# A nanobody against a Vibrio Hpt domain-containing protein

The starting design was a 122-residue nanobody modelled against a helical face of its target, an Hpt domain-containing protein from Vibrio.

Target sequence, possibly one domain of the protein: MLNFELLNQYMDNDQEIITAVLLTYMEDYENALQDLNYFNKEHDWQRLFLLSHSLKGILAGFGEKIAVNALENVENKTRDGLAPNHGDITIINTELDLIHKQIRRYLIEVT

Starting nanobody: EVQLVESGGGLVQPGGSLRLSCAASGFTFIFYDMSWVRQAPGKGLEWIGEIAPLGGTNYNPSLKSLVTISRDNSKNTLYLQMNSLRAEDTATYYCTALRYRGGPGGIFIDYWGQGTTVTVSS

Predicted starting complex, target first:
């Protein structure tokens, strides 16, 4: 789940900036879960590494911790050309679905 | 269109200091890890370091004591502070960003500036 208190701190409680950031996130990352599962299924460890690294950085910036930890584990495995642990993929699937629902709800309420 | 424009390069004496800037436009700067990379004449690319959206940094261990990366998200600007410069620090310095865009198959785009040249010479 996202930490909106931390996100507010970073954006100086400017709802217009937060909204712009989250809109941009959804533009680029709306399909991130589908891409992540696809790269895993195809054993495309290079692209899975790149996506995991990028997504980890952004979600950490939003104050998220659970998916971030699982993404770090996937990143570490795929950096070495190894398949990620199935449990970490399951955590990412669950948490990212919740996070994207959380963002969509926020964007509906403020726009 | 995404643009990364480095500035602040030039001639500096050994032992001197220099601050490079990278002005970013065409994307939401605060989302992305930003990096500095350099290339000395006739050499390969050398990664200097990166800075996360929240300001956390990672550095090339061989350069860590000589460089500091910072960012000003309000100005969409990345900085590289270099101290105690040596002749071997003569290079073209690039700022870079990796952008992911979702969709079927996913797309990864590696953005580079044009570079700014630093010459360290007595």
């Amino acid at each position: 789940m996202l930490n909106f208190e931390l996100l507010n701190q970073y954006m100086d409680n400017d709802q217009e900036i937060i909204t712009a950031v989250l809109l941009t996130y959804m533009e680029d990352y709306e399909n991130a879960l589908q891409d992540l599962n696809y790269f895993n299924k195809e054993h495309d460890w290079q692209r899975l590494f790149l996506l995991s690294h990028s997504l980890k950085g952004i979600l950490a910036g939003f104050g998220e911790k659970i998916a971030v930890n699982a993404l770090e584990n996937v990143e570490n495995k795929t950096r070495d050309g190894l398949a990620p642990n199935h449990g970490d993929i399951t955590i990412i699937n669950t948490e990212l679905d919740l996070i994207h629902k959380q963002i969509r709800r926020y964007l509906i309420e403020v726009t | 269109e995404v643009q990364l424009v480095e500035s602040g390069g030039g001639l500096v004496q050994p032992g001197g200091s220099l601050r490079l800037s990278c002005a970013a436009s065409g994307f939401t700067f605060i989302f992305y890890d930003m990096s500095w990379v350099r290339q000395a004449p006739g050499k390969g690319l050398e990664w200097i370091g990166e800075i996360a959206p929240l300001g956390g940094t990672n550095y090339n261990p061989s350069l860590k004591s000589l460089v500091t990366i910072s960012r000003d998200n309000s100005k969409n600007t990345l900085y590289l502070q270099m101290n105690s410069l040596r002749a071997e620090d003569t290079a073209t310095y690039y700022c870079t960003a990796l952008r992911y865009r979702g969709g079927p198959g996913g797309i990864f785009i590696d953005y580079w500036g044009q570079g700014t040249t630093v010459t360290v010479s007595s």

Numbering runs sequentially along each chain and follows no antibody scheme. In CDR1, I30 and F31 lay on a largely hydrophobic patch around target V21, while Y32 and D33 hydrogen-bonded to target D28 and H53, respectively. L54 in CDR2 rested on target G61. In CDR3, R99, Y100, G102 and G103 made polar contacts with target D28 or D35, and L98 and F108 met the surface around target L50.

All structures and binding effects here were predicted, and experiments might tell a different story.

## 1. Position 50

The first variant swapped E to Y at position 50 in CDR2, where the glutamate only grazed target H53. The prediction was essentially unchanged, and the starting design stayed. The tyrosine lay against target F49, L50 and H53, but the nanobody shifted and lost the hydrogen bonds from CDR1 to target D28 and H53. Gains and losses may have cancelled.

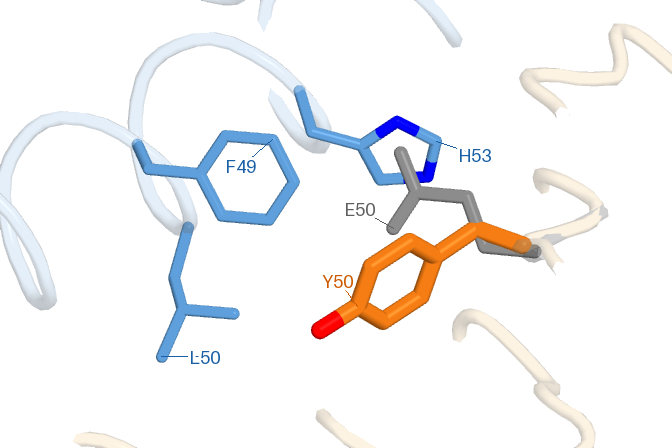
E to Y at position 50, with the old binder laid onto the new pose, the old side chain gray, the new one orange and target F49, L50 and H53 blue. Dashes in these pictures mark polar contacts in a single prediction; the text counts only contacts that most of the models share.

## 2. Positions 28, 102 and 108

Three swaps came together: T to S at position 28, G to S at position 102 and F to I at position 108. Binder T28 had brushed target T24, G102 had shared a backbone hydrogen bond with target D28, and F108 had nestled among target F39, R47, L50 and L51. The variant came out behind in the prediction and was dropped. No reliable pose emerged, and no single swap could be blamed.

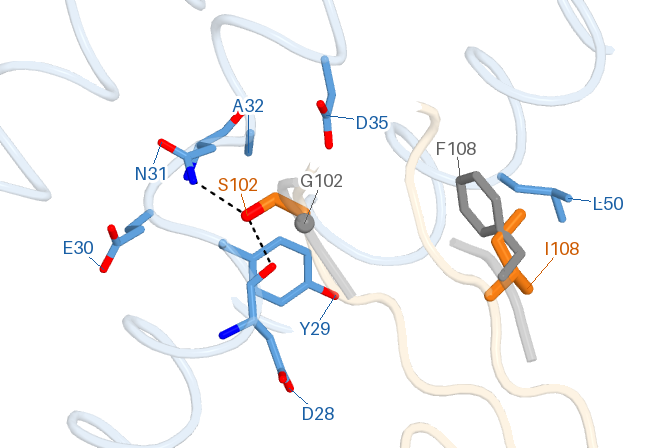
G to S at position 102 and F to I at position 108, with target residues including D28, D35 and L50.

## 3. Position 54

Swapping L to F at position 54 replaced a CDR2 leucine that rested on target G61. The modelled interface improved, making this the best design so far. The ring kept that contact and also reached target Y10, M11 and F62, probably filling a hydrophobic patch more fully than leucine could. Elsewhere, binder R99 gained a salt bridge to target E27, while D33 lost its bond to target H53.

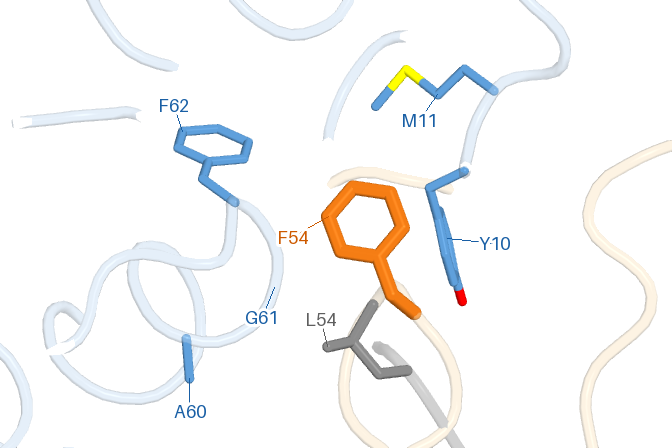
L to F at position 54, with target Y10, M11, A60, G61 and F62.

## 4. Position 56

The swap of G to Y at position 56 changed a CDR2 residue with no consistent target contact. This variant was expected to be a weaker binder and was set aside. The tyrosine reached target A60, but the pose moved and binder F31 lost target Y25 and Y29. The added contact apparently did not repay the disturbance to CDR1.

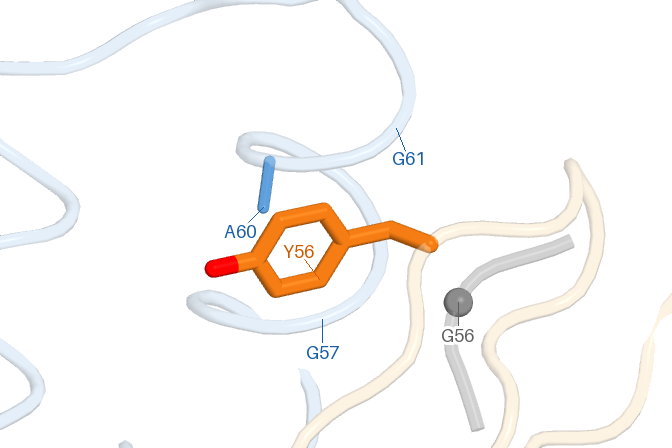
G to Y at position 56, with target G57, A60 and G61.

## 5. Position 31

In CDR1, F to D at position 31 replaced a ring lying against target T24, Y25, Y29 and I58. The variant scored far below the best design so far and could not be placed reliably on the target. A short, charged side chain would likely lose that packing and be costly to bury on a mostly nonpolar surface.

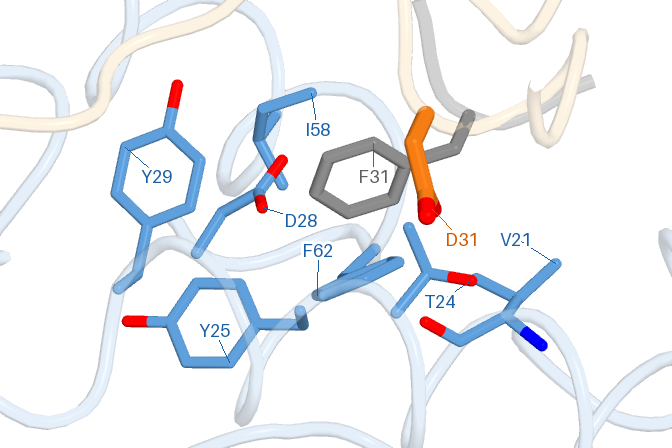
F to D at position 31, laid onto the earlier design's pose, with target residues including T24, Y25, Y29 and I58.

## 6. Position 101

Next came R to F at position 101 in CDR3, where the arginine formed salt bridges with target E27 and D28. The modelled interface deteriorated, so the arginine stayed. Phenylalanine only skimmed target D28 and D35. Losing a positive charge beside this acidic stretch was the likely cost.

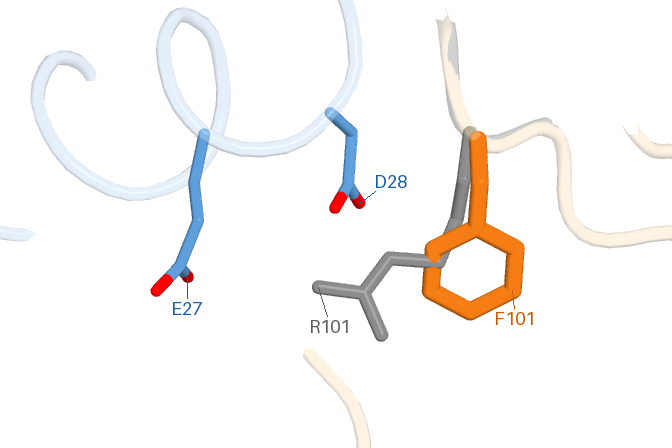
R to F at position 101, with target E27 and D28.

## 7. Position 102

This variant swapped G to N at position 102, whose backbone hydrogen-bonded to that of target D28. It came out far behind in the prediction, with no dependable pose to inspect. Glycine may allow a close approach or a loop shape that a side chain hinders, which would also fit the serine-containing variant 2.

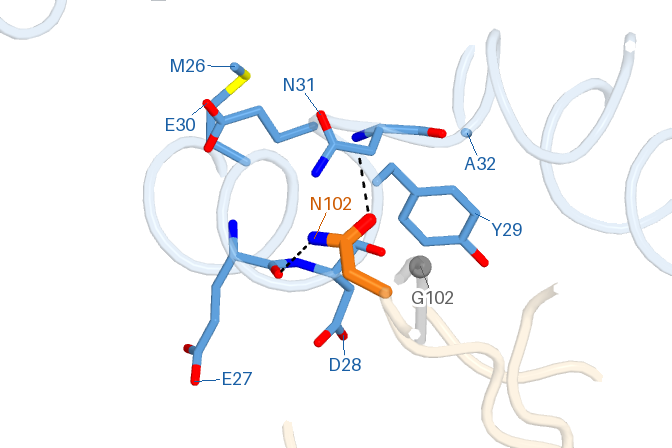
G to N at position 102, with target M26 through A32.

## 8. Positions 102, 106 and 108

The swaps were G to H at position 102, G to Y at position 106 and F to Y at position 108. Binder G102 had bonded to the backbone of target D28, G106 had lightly touched target D35 and F39, and F108 had sat against target F39, R47, L50 and L51. A much weaker binder was predicted, with no trustworthy pose. Losing G102 might have been enough, given variant 7, but the effects were not separated.

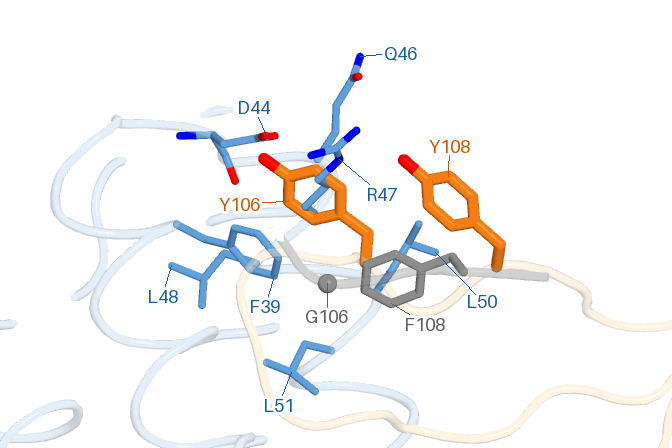
G to Y at position 106 and F to Y at position 108, laid onto the earlier design's pose, with target residues including F39, R47, L50 and L51.

## 9. Position 101

Swapping R to G at position 101 removed the side chain paired with target E27 and D28. The result scored far below the best design so far. Glycine hardly reached target D28, and binder R99 lost its salt bridge to target E27. As with phenylalanine, the missing charge probably mattered, and extra loop flexibility may have added to the cost.

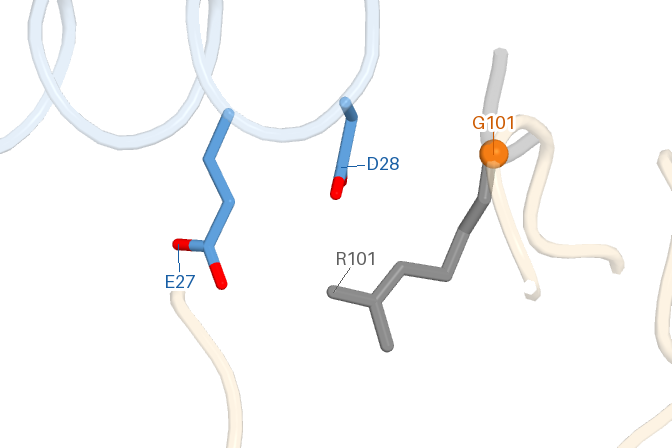
R to G at position 101, with target E27 and D28.

## 10. Positions 29, 53 and 56

This variant combined F to I at position 29, P to L at position 53 and G to Y at position 56. Binder F29 and G56 had no lasting target contact, and P53 only brushed target G57 and I58. It came out ahead in the prediction, and all three swaps were carried forward alongside F54.

Binder I29 still made no steady contact, but L53 settled against target V21, Y25 and I58, and Y56 against target Y10, A60 and G61. The same tyrosine had been unfavorable alone, so its value seemed to depend on the accompanying swaps. Replacing the proline may have let CDR2 seat differently, though no variant isolated that effect.

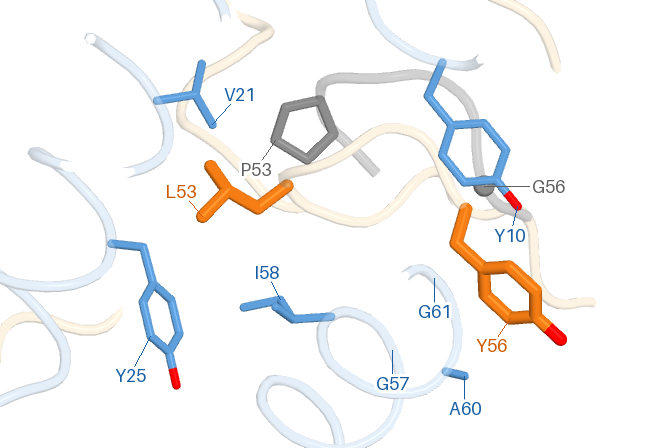
P to L at position 53 and G to Y at position 56, with the old binder laid onto the new pose and target residues including Y10, V21, I58 and A60.

## 11. Position 50

The swap of E to R at position 50 replaced a glutamate that by now touched and hydrogen-bonded to target H53. Expected to be a stronger binder, this became the best design so far. Arginine kept both kinds of contact and added a hydrogen bond to the backbone of target H53, while binder I30 gained contact with target V21. Arginine's reach and its ability to donate a bond to a backbone carbonyl plausibly explained the gain.

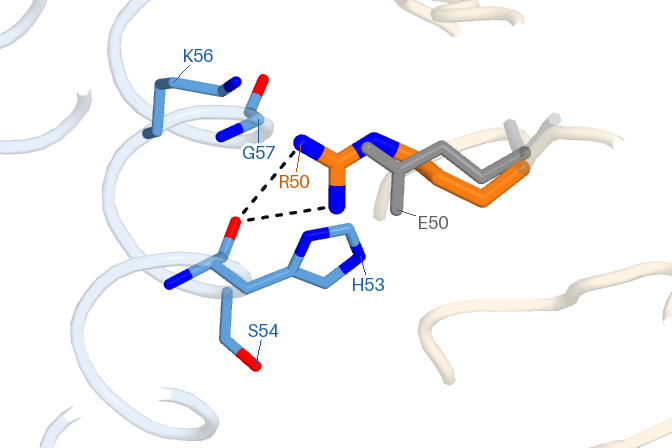
E to R at position 50, with target H53, S54, K56 and G57.

## 12. Positions 53, 100 and 108

Here the swaps were L to F at position 53, Y to F at position 100 and F to Y at position 108. Binder L53 had touched target V21 and I58, and F108 the patch around target L50. Binder Y100 had lain among target D28, Y29, A32 and L51 and hydrogen-bonded to D35. The variant fell far behind in the prediction, and its placement was uncertain. Crowding, a lost hydrogen bond or a newly buried hydroxyl could each have contributed.

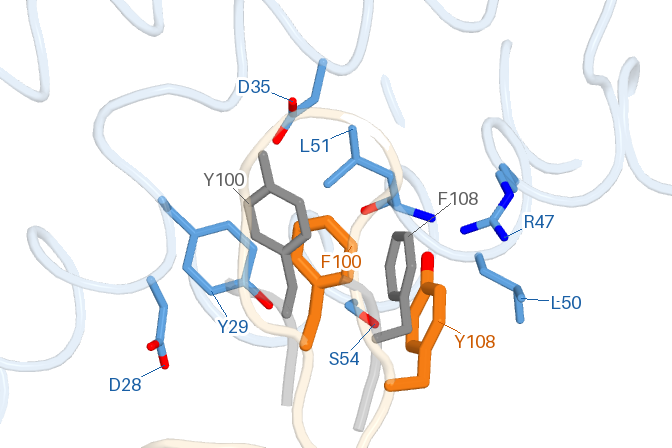
Y to F at position 100 and F to Y at position 108, with target residues including D35, R47, L50 and L51.

## 13. Position 108

The swap of F to Y at position 108 was then made alone, adding a hydroxyl to the ring that met target F39, R47, L50 and L51. The modelled interface deteriorated sharply. Tyrosine kept target L50 and L51 and hydrogen-bonded to the latter's backbone, but lost F39 and R47. Accommodating the hydroxyl probably drew the ring out of its better fit.

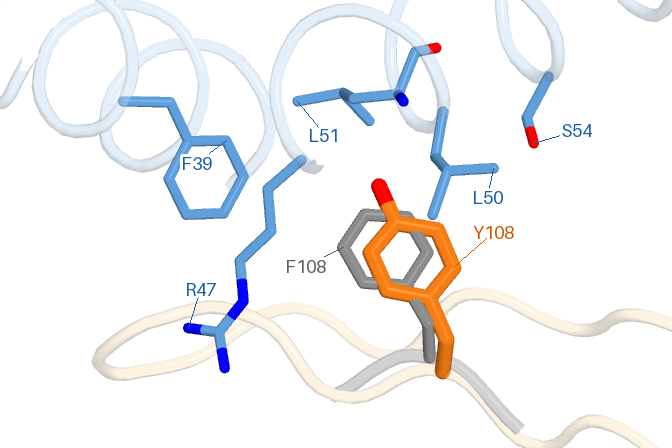
F to Y at position 108, with target F39, R47, L50, L51 and S54.

## 14. Positions 50, 99 and 100

This variant joined R to F at position 50, R to K at position 99 and Y to L at position 100. Binder R50 had hydrogen-bonded to target H53, R99 had paired with target D28, and Y100 had combined broad packing with a bond to target D35. Predicted binding was much weaker, and no convincing pose was found. Several polar interactions were put at risk together, so their individual importance remained unclear.

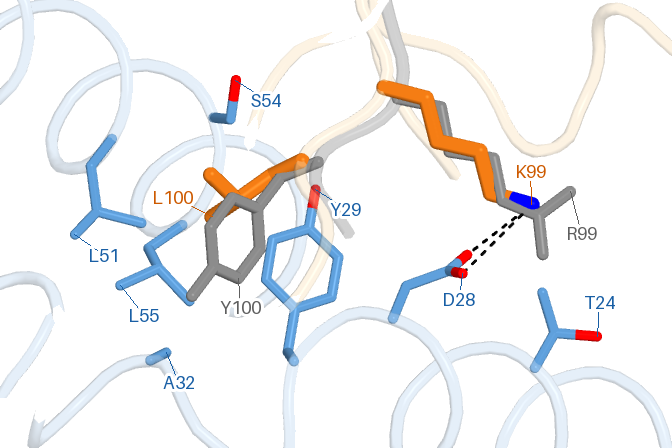
R to K at position 99 and Y to L at position 100, with target residues including D28, Y29, A32 and L51.

## 15. Position 50

Swapping R to L at position 50 replaced the arginine bonded to the side chain and backbone of target H53. The variant scored far below the best design so far. Leucine still touched the histidine but made neither hydrogen bond, and binder F54 lost target L22 and I58. Packing alone seemed insufficient here, consistent with tyrosine's lack of benefit in variant 1.

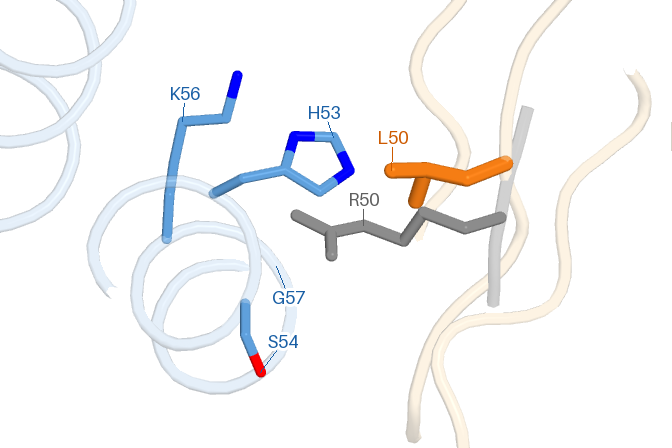
R to L at position 50, with target H53, S54, K56 and G57.

## 16. Position 108

With F to L at position 108, an aliphatic side chain replaced the ring lying against target F39, R47, L50 and L51. The prediction put this variant far behind. Leucine retained only target R47 and L50, and binder I30 and F54 also lost contacts. Hydrophobicity was apparently not enough without phenylalanine's size and flat shape.

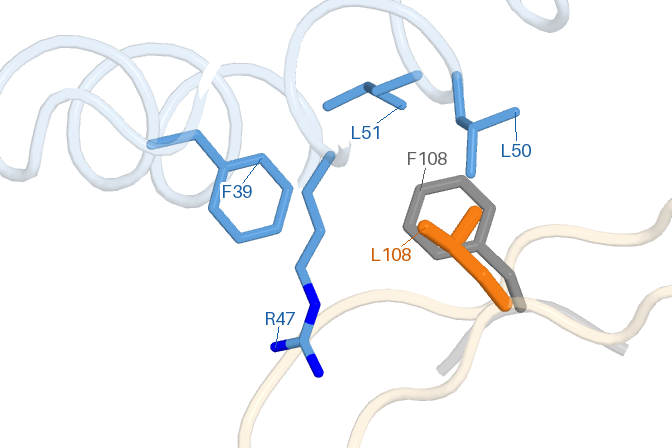
F to L at position 108, with target F39, R47, L50 and L51.

## 17. Position 56

The swap of Y to W at position 56 enlarged the aromatic side chain resting on target Y10, A60 and G61. This variant was expected to be a much weaker binder and was not kept. Tryptophan touched only target G61, while binder I30 and F31 lost target V21 and binder F54 lost target L7. The bulkier ring probably fitted poorly and disturbed nearby packing.

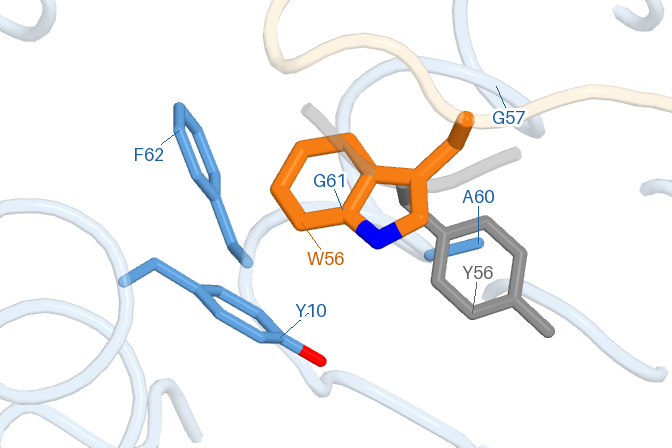
Y to W at position 56, with target Y10, G57, A60, G61 and F62.

## The best design and what this target wants

Variant 11 was the best overall, coming out far ahead of the start in the prediction, with a confidently modelled interface. It differed from the start by I29, R50, L53, F54 and Y56.

Final nanobody: EVQLVESGGGLVQPGGSLRLSCAASGFTIIFYDMSWVRQAPGKGLEWIGRIALFGYTNYNPSLKSLVTISRDNSKNTLYLQMNSLRAEDTATYYCTALRYRGGPGGIFIDYWGQGTTVTVSS

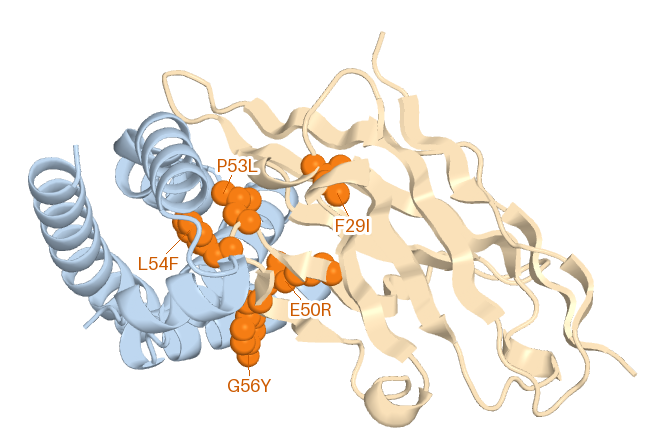
The whole final complex, with the target pale blue, the binder pale orange and the side chains that differ from the start as orange spheres.

The predictions favored hydrophobic coverage of the patch around target M11, V21, I58 and F62, supplied by binder F31, L53 and F54. Beside it, binder Y56 was preferred to tryptophan, but was accepted only together with I29 and L53. At binder position 50, they favored arginine, a long hydrogen-bond donor that reached both the side chain and backbone of target H53.

Along the acidic stretch of target E27, D28 and D35, the predictions favored the original CDR3, with a positive charge at position 101 and glycine at 102. Binder R99 and Y100 also made contacts there, though they were only changed in combinations. Against target F39, R47, L50 and L51, phenylalanine at binder position 108 was preferred to both tyrosine and leucine.

On this computed evidence, a binder should avoid an acidic residue at position 31, a purely nonpolar one at 50, loss of the charge at 101, a side chain at 102, and even conservative swaps at 108.